The target was a bacterial DNA-binding protein.

Target sequence: MQVTVDAICKEFDIRPEEVFAFMDEQNIQLGGDFMHDIAIDLPDFRKFVEFRRRMLREQISRAETDLEQLDSRARAFLEQQKNSRFQDFE

Starting binder sequence: MKQIEEILEILRRGNPSRAEAFKIYWLLYHALIELEERIERGDKRAAEIAPEVVEVAKIAFIVINENLSEERKRELLEEIAYRLERVVS

Folding the sequences together gives this model.
């Protein structure tokens, strides 16, 4: 059983680049003849699900860090904007 | 064709990764599906360019499936860009 890149992108609402990055990381080769759709077999699709799970966990971790630091970064940003206005007087 | 323009954008950035080479082939595959549908409806421009797009897709397939030197890979990708620019001219 094989699943196409198009079907994966439609189901998971992702860009094909994410599937191609997975295929590159796993060193997946296209076998067979020219002029067929890019597809992966069931074992490789299961690996893609684990790859996607890892990427989503990393996104969640980054978002949690950003949320924790939001007020601090907002204050630093405003201080930098004040300093930029004074630099304009040169 | 938007697929061809997107491929040219990728190639203009230079030194595409293997993942980007997969994308180039994928875009060519979908461009050929669209060209076949247009040919069935009598589009003469599609019939004119489709054979060249087929030859370009063969080159892209070689890039993603063969163990090529970096110099040979670059030569083939440059050939893809050259031929596709003529298609859209």
């Amino acid at each position: 059983m094989q699943v196409t890149v198009d079907a994966i992108c439609k189901e998971f609402d992702i860009r094909p680049e994410e599937v191609f990055a997975f295929m590159d990381e796993q060193n997946i080769q296209l076998g067979g003849d020219f002029m067929h759709d890019i597809a992966i077999d069931l074992p490789d699709f299961r690996k893609f699900v684990e790859f996607r799970r890892r990427m989503l966990r990393e996104q969640i971790s980054r978002a949690e860090t950003d949320l924790e630091q939001l007020d601090s970064r907002a204050r630093a940003f405003l201080e930098q904007q004040k300093n930029s206005r004074f630099q304009d007087f040169e | 064709m938007k697929q061809i323009e997107e491929i040219l954008e990728i190639l203009r950035r230079g030194n595409p990764s293997r993942a980007e080479a997969f994308k180039i082939y994928w875009l060519l595959y979908h461009a050929l599906i669209e060209l076949e549908e247009r040919i069935e409806r009598g589009d003469k421009r599609a019939a004119e360019i489709a054979p060249e797009v087929v030859e370009v897709a063969k080159i892209a397939f070689i890039v993603i499936n063969e163990n090529l030197s970096e110099e040979r890979k670059r030569e083939l990708l440059e050939e893809i860009a050259y031929r596709l620019e003529r298609v859209v001219s």

All structures and binding outcomes described here were computed rather than measured.

The first trial, Tyr29→Gln in the binder's second helix, left predicted binding essentially unchanged. Tyrosine had rested against the target's Met35, His36 and Asp37, whereas glutamine hydrogen-bonded to the backbone of Phe34 and His36 in the same loop. The new bonds may have merely offset the lost packing, and the edit was not kept.

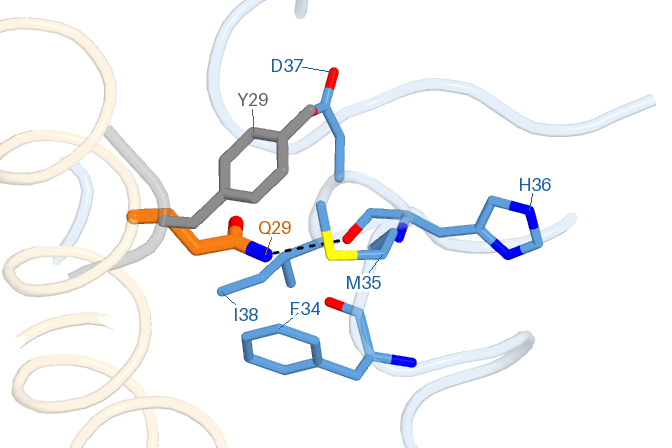
Tyr29→Gln beside target residues Phe34 to Ile38, with the old side chain gray, the new one orange and the target's residues blue. These views use one predicted model apiece and draw its polar contacts as dashes; a bond that most other predictions lack is treated as absent in the text.

Lys58→Arg, in the third helix, also made no appreciable predicted difference. Both long, positively charged side chains lay against the target's Phe34, so the starting design stood.

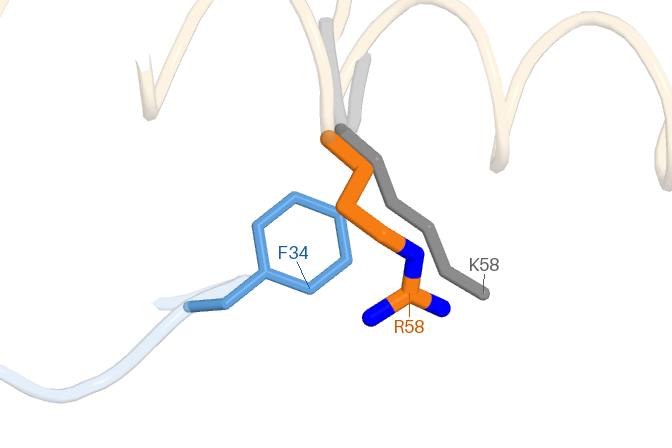
Lys58→Arg beside the target's Phe34.

Pairing Arg18→Ile with Trp26→Met brought a predicted loss. In the second helix, Arg18 had touched the target's Asp24 and hydrogen-bonded to Gln29 and the Ile28 backbone, while Trp26 had bonded to Asp6 and covered Pro16, Phe20 and Ile38. Neither replacement could offer equivalent hydrogen bonds, but the variant could not be placed reliably, and the edits' separate effects remained unknown.

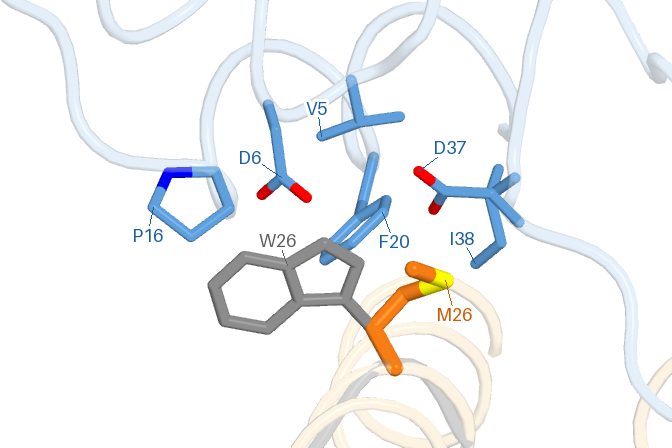
Trp26→Met, laid onto the earlier design's pose, near the target's Asp6, Pro16, Phe20 and Ile38.

A predicted loss also followed Phe22→Asp with Tyr25→Phe. Phe22 had sat against the target's Phe20, Met23 and Leu30, and Tyr25 had contacted Phe34 and Ile38 while bonding to the Met35 backbone. Putting a charge on a hydrophobic patch and removing a bonding hydroxyl could each have been costly, although the model gave no dependable arrangement to distinguish them.

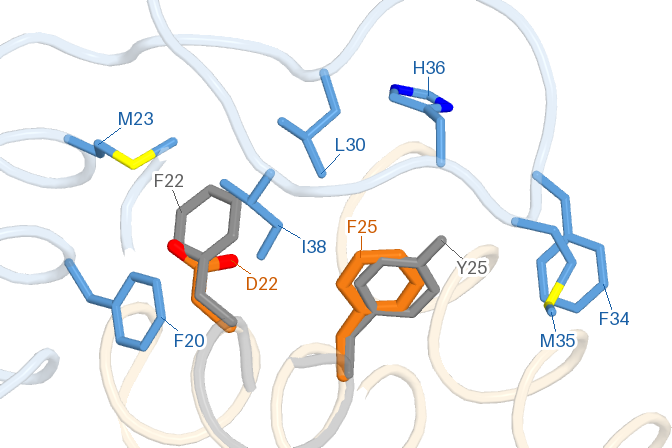
Phe22→Asp and Tyr25→Phe, laid onto the earlier design's pose, near the target's Phe20, Met23, Leu30, Phe34, Met35 and Ile38.

With Arg18→Ser, predicted binding held level. Serine gave up arginine's bonds to the target's Ile28 and Gln29 but formed one to Asp24, which perhaps compensated. The edit was set aside.

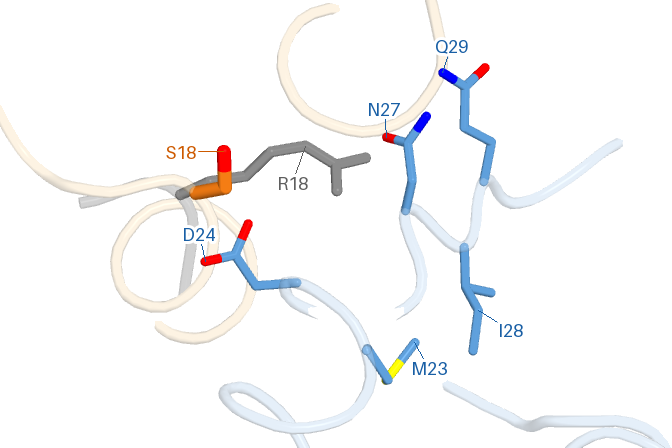
Arg18→Ser near the target's Asp24, Ile28 and Gln29.

Ala57→Ser produced neither a predicted gain nor a loss. Either small residue in the third helix fitted against the target's Phe34, and the added hydroxyl found no partner on the target.

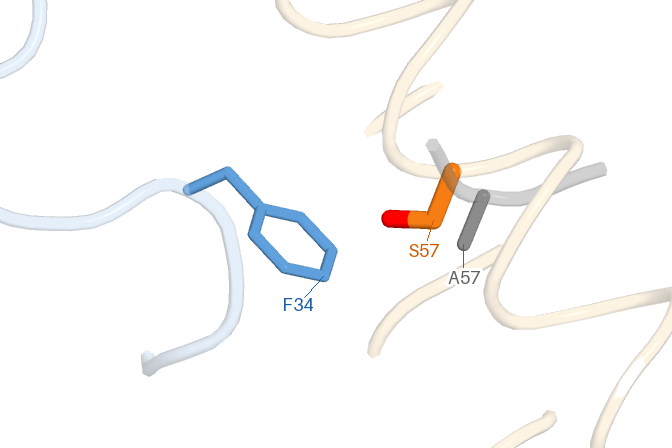
Ala57→Ser beside the target's Phe34.

Lys23→Tyr gave a predicted gain and became the best design so far. Lysine, in the second helix, had formed a salt bridge with the target's Glu17 but also lay near the like-charged Arg15. Tyrosine hydrogen-bonded to Arg15 and added Pro16 to the existing packing on Glu17 and Phe20. A neutral ring with a polar tip probably suited this mixed surface better than a positive charge.

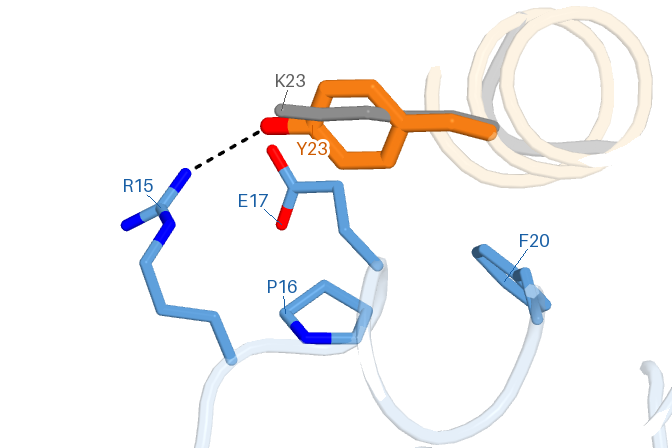
Lys23→Tyr among the target's Arg15, Pro16, Glu17 and Phe20.

Repeated with Tyr23 in place, Arg18→Ser resulted in a predicted loss. Serine again surrendered the bond to the target's Ile28 backbone, but this time it touched Asp24 without bonding to it. The absence of that compensation may explain the different outcome, and arginine stayed.

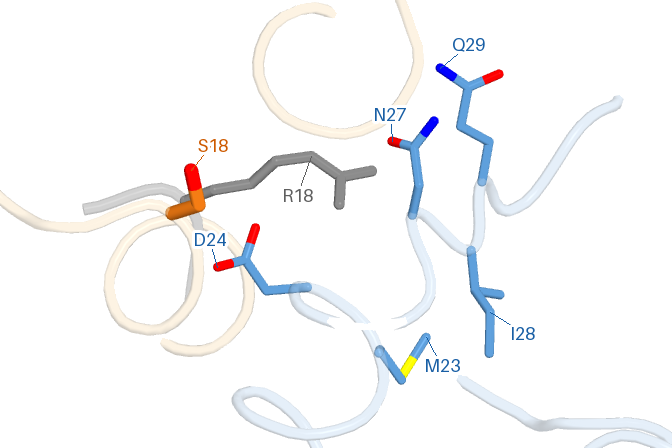
Arg18→Ser near the target's Met23, Asp24 and Ile28.

Val54→Ile together with Lys58→Pro had little predicted effect and was not adopted. Both original residues in the third helix had only grazed the target's Met35, and neither replacement maintained contact, so little seemed to be at stake.

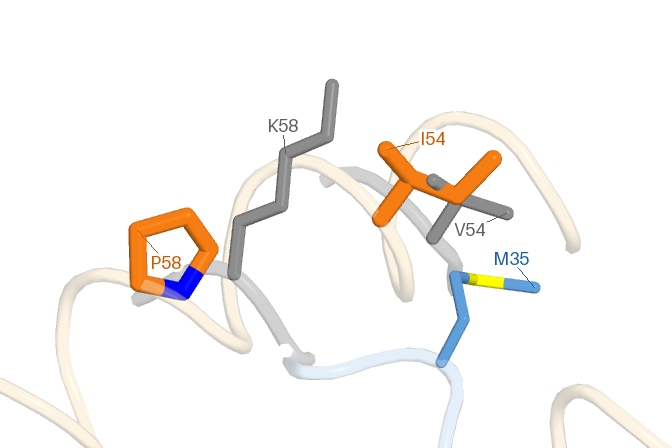
Val54→Ile and Lys58→Pro near the target's Met35.

Tyr29→Gln, now made alongside Tyr23, yielded a predicted gain and was carried forward. Tyrosine here had lain against the target's His36 and Asp37, while glutamine packed on Met35 and bonded to the His36 backbone. The binder's Tyr25 also shifted its backbone bond from His36 to Met35 and regained contact with Phe34. Unlike in the first trial, position 29 acquired Met35 packing along with a hydrogen bond, which may have tipped the balance.

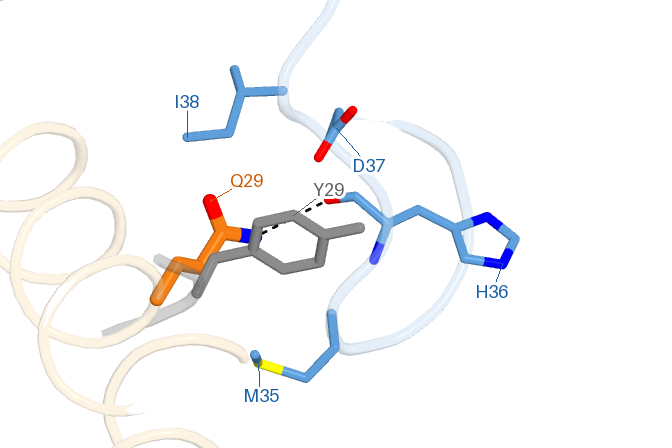
Tyr29→Gln beside the target's Met35, His36, Asp37 and Ile38.

Phe61→Lys left the prediction about where it had been. The ring on the third helix had contacted the target's Asp33 and Phe34, whereas lysine lay along Leu30 and bonded to the Gly32 backbone. The binder's Tyr25, Leu28 and Gln29 picked up interactions with Phe34, while some with Met35 disappeared. The exchange appeared even and was not retained.

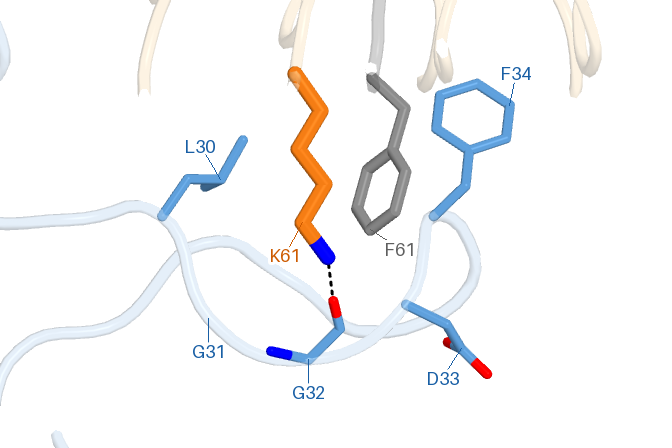
Phe61→Lys beside target residues Leu30 to Phe34.

His30→Asp caused a large predicted loss. Histidine, in the second helix, had hydrogen-bonded to the target's Asp6, so the edit would have set one carboxylate against another. Repulsion was a plausible cause, though no trustworthy complex emerged to confirm it.

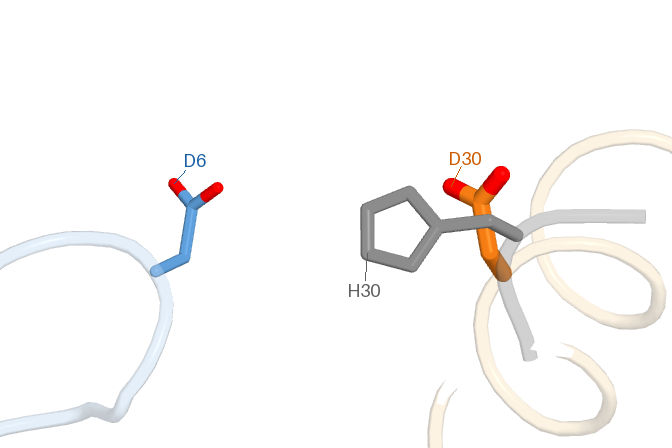
His30→Asp near the target's Asp6.

The predicted loss was also large for Tyr23→Trp with Gln29→Glu. Tryptophan preserved the packing on the target's Pro16, Glu17 and Phe20 but lacked the bond that tyrosine made to Glu17 in the best design so far. Glutamate still touched Met35, but lost the His36 backbone bond and brought a negative charge close to Asp37. Either edit, or both, could have been responsible.

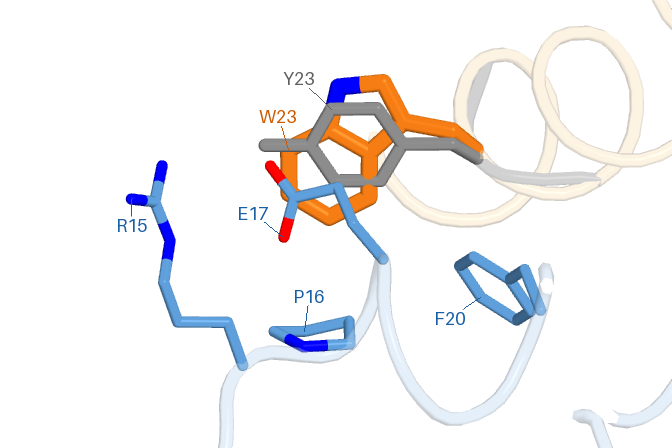
Tyr23→Trp among the target's Arg15, Pro16, Glu17 and Phe20.

Lys58→Pro alone was neutral in the predictions and was dropped. Proline lost lysine's contact with the target's Phe34, but the binder's Leu28 and Gln29 engaged that ring instead. Position 58 again seemed to contribute little.

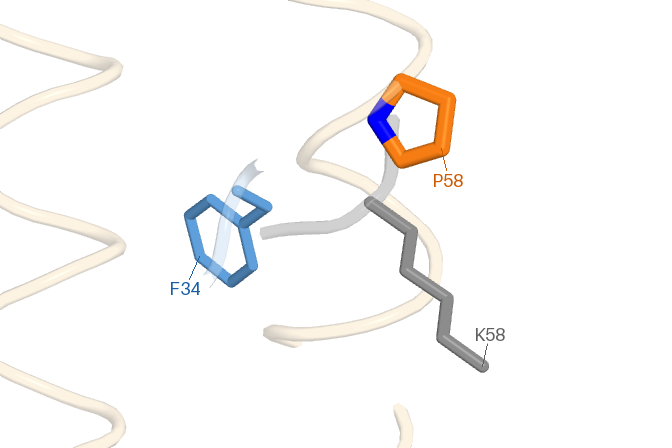
Lys58→Pro near the target's Phe34.

Combining Leu32→His with Phe61→Lys produced a large predicted gain, and both edits entered the best design so far. Leucine, in the second helix, had touched only the target's Met35, while histidine packed against Phe34 as well. Lys61 again traded Asp33 and Phe34 for Leu30 and the Gly32 backbone. Because Phe61→Lys alone had been neutral, the gain pointed to His32, either by itself or in cooperation with lysine. Its flat ring may have helped enclose Phe34 once the bulky Phe61 was gone.

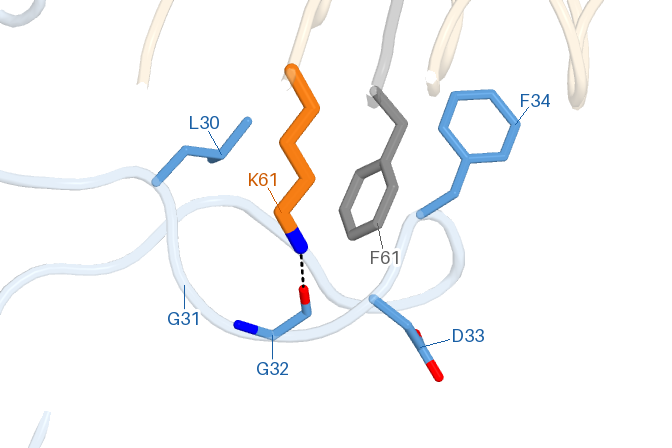
Phe61→Lys alongside the target's Leu30, Gly32, Asp33 and Phe34.

Trp26→Phe with Asn65→Asp led to a predicted loss. Phenylalanine retained the packing on the target's Pro16, Phe20 and Ile38 but could not hydrogen-bond to Asp6. In the third helix, Asn65 had touched the target's Gln29 and Leu30 and bonded to the Leu30 backbone, whereas aspartate made no lasting contact. Both edits removed a hydrogen-bond donor, and either might have mattered.

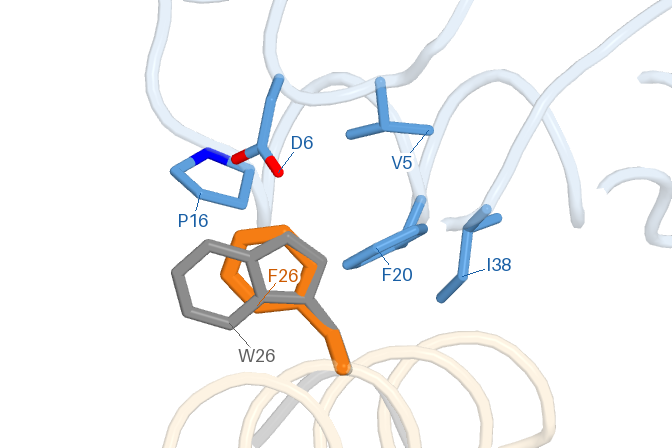
Trp26→Phe near the target's Asp6, Pro16, Phe20 and Ile38.

Predicted binding scarcely moved with Ile7→Ala and Phe22→Leu, and neither was kept. Position 7, in the first helix, had no stable contact before or after. Leu22 reached the same target residues as phenylalanine, namely Phe20, Met23 and Leu30, suggesting that this patch needed hydrophobic bulk but not necessarily a ring.

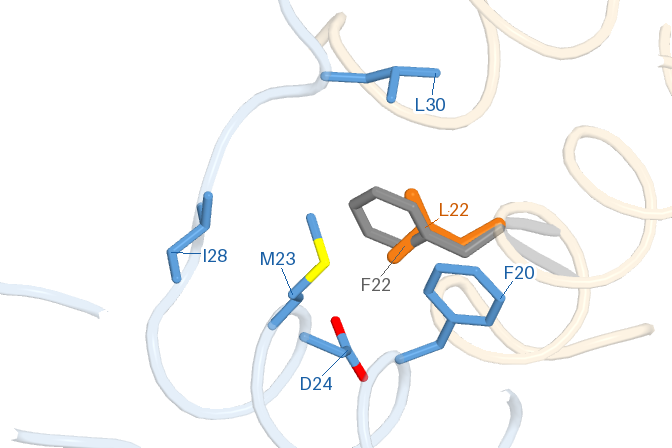
Phe22→Leu near the target's Phe20, Met23 and Leu30.

Arg74→Lys, in the fourth helix, registered no real predicted change. The edit preserved the charge at a position where neither residue engaged the target.

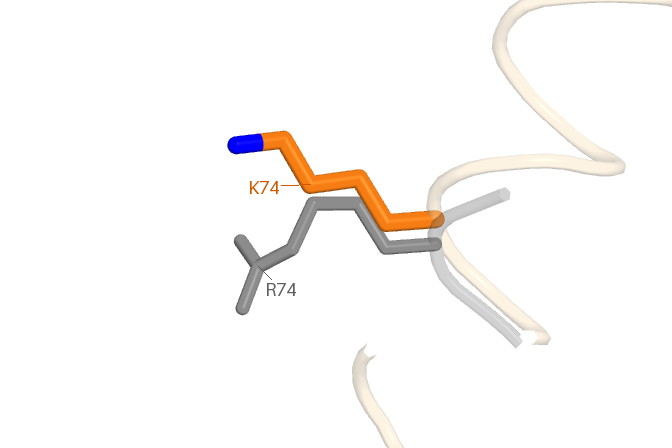
Arg74→Lys, with no target residue close enough to be drawn.

The best design overall carried Lys23→Tyr, Tyr29→Gln, Leu32→His and Phe61→Lys. It showed a large predicted gain over the start, with a confidently modelled interface.

Final binder sequence: MKQIEEILEILRRGNPSRAEAFYIYWLLQHAHIELEERIERGDKRAAEIAPEVVEVAKIAKIVINENLSEERKRELLEEIAYRLERVVS

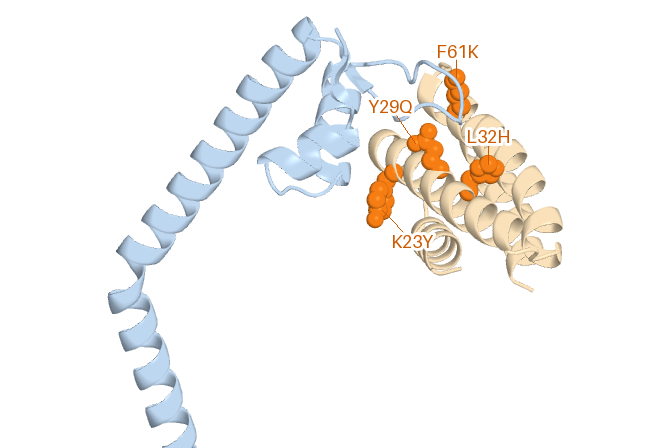
The final complex, with the target pale blue, the binder pale orange and the side chains that differ from the start as orange spheres.

The predictions favored a binder whose second helix covered the target's hydrophobic residues and supplied hydrogen bonds at their edges. Against the target's Pro16, Phe20, Met23, Leu30 and Ile38, that meant phenylalanine or leucine at binder position 22, with the polar aromatics Tyr23, Tyr25 and Trp26. The target's Phe34 and Met35 were best served by binder Gln29, bonding to their loop's backbone, and by His32, accompanied by Lys61. The binder's Arg18, Lys61 and Asn65 offered donors to the target backbone from Ile28 to Gly32, while positions 7, 54, 57, 58 and 74 tolerated the substitutions tried.

The predictions disfavored a positive charge at binder position 23, near the target's Arg15, and the removal of hydrogen-bond donors without compensation. Every variant that introduced an acidic residue, at position 22, 29, 30 or 65, also incurred a predicted loss, although only His30→Asp, facing the target's Asp6, was tested alone.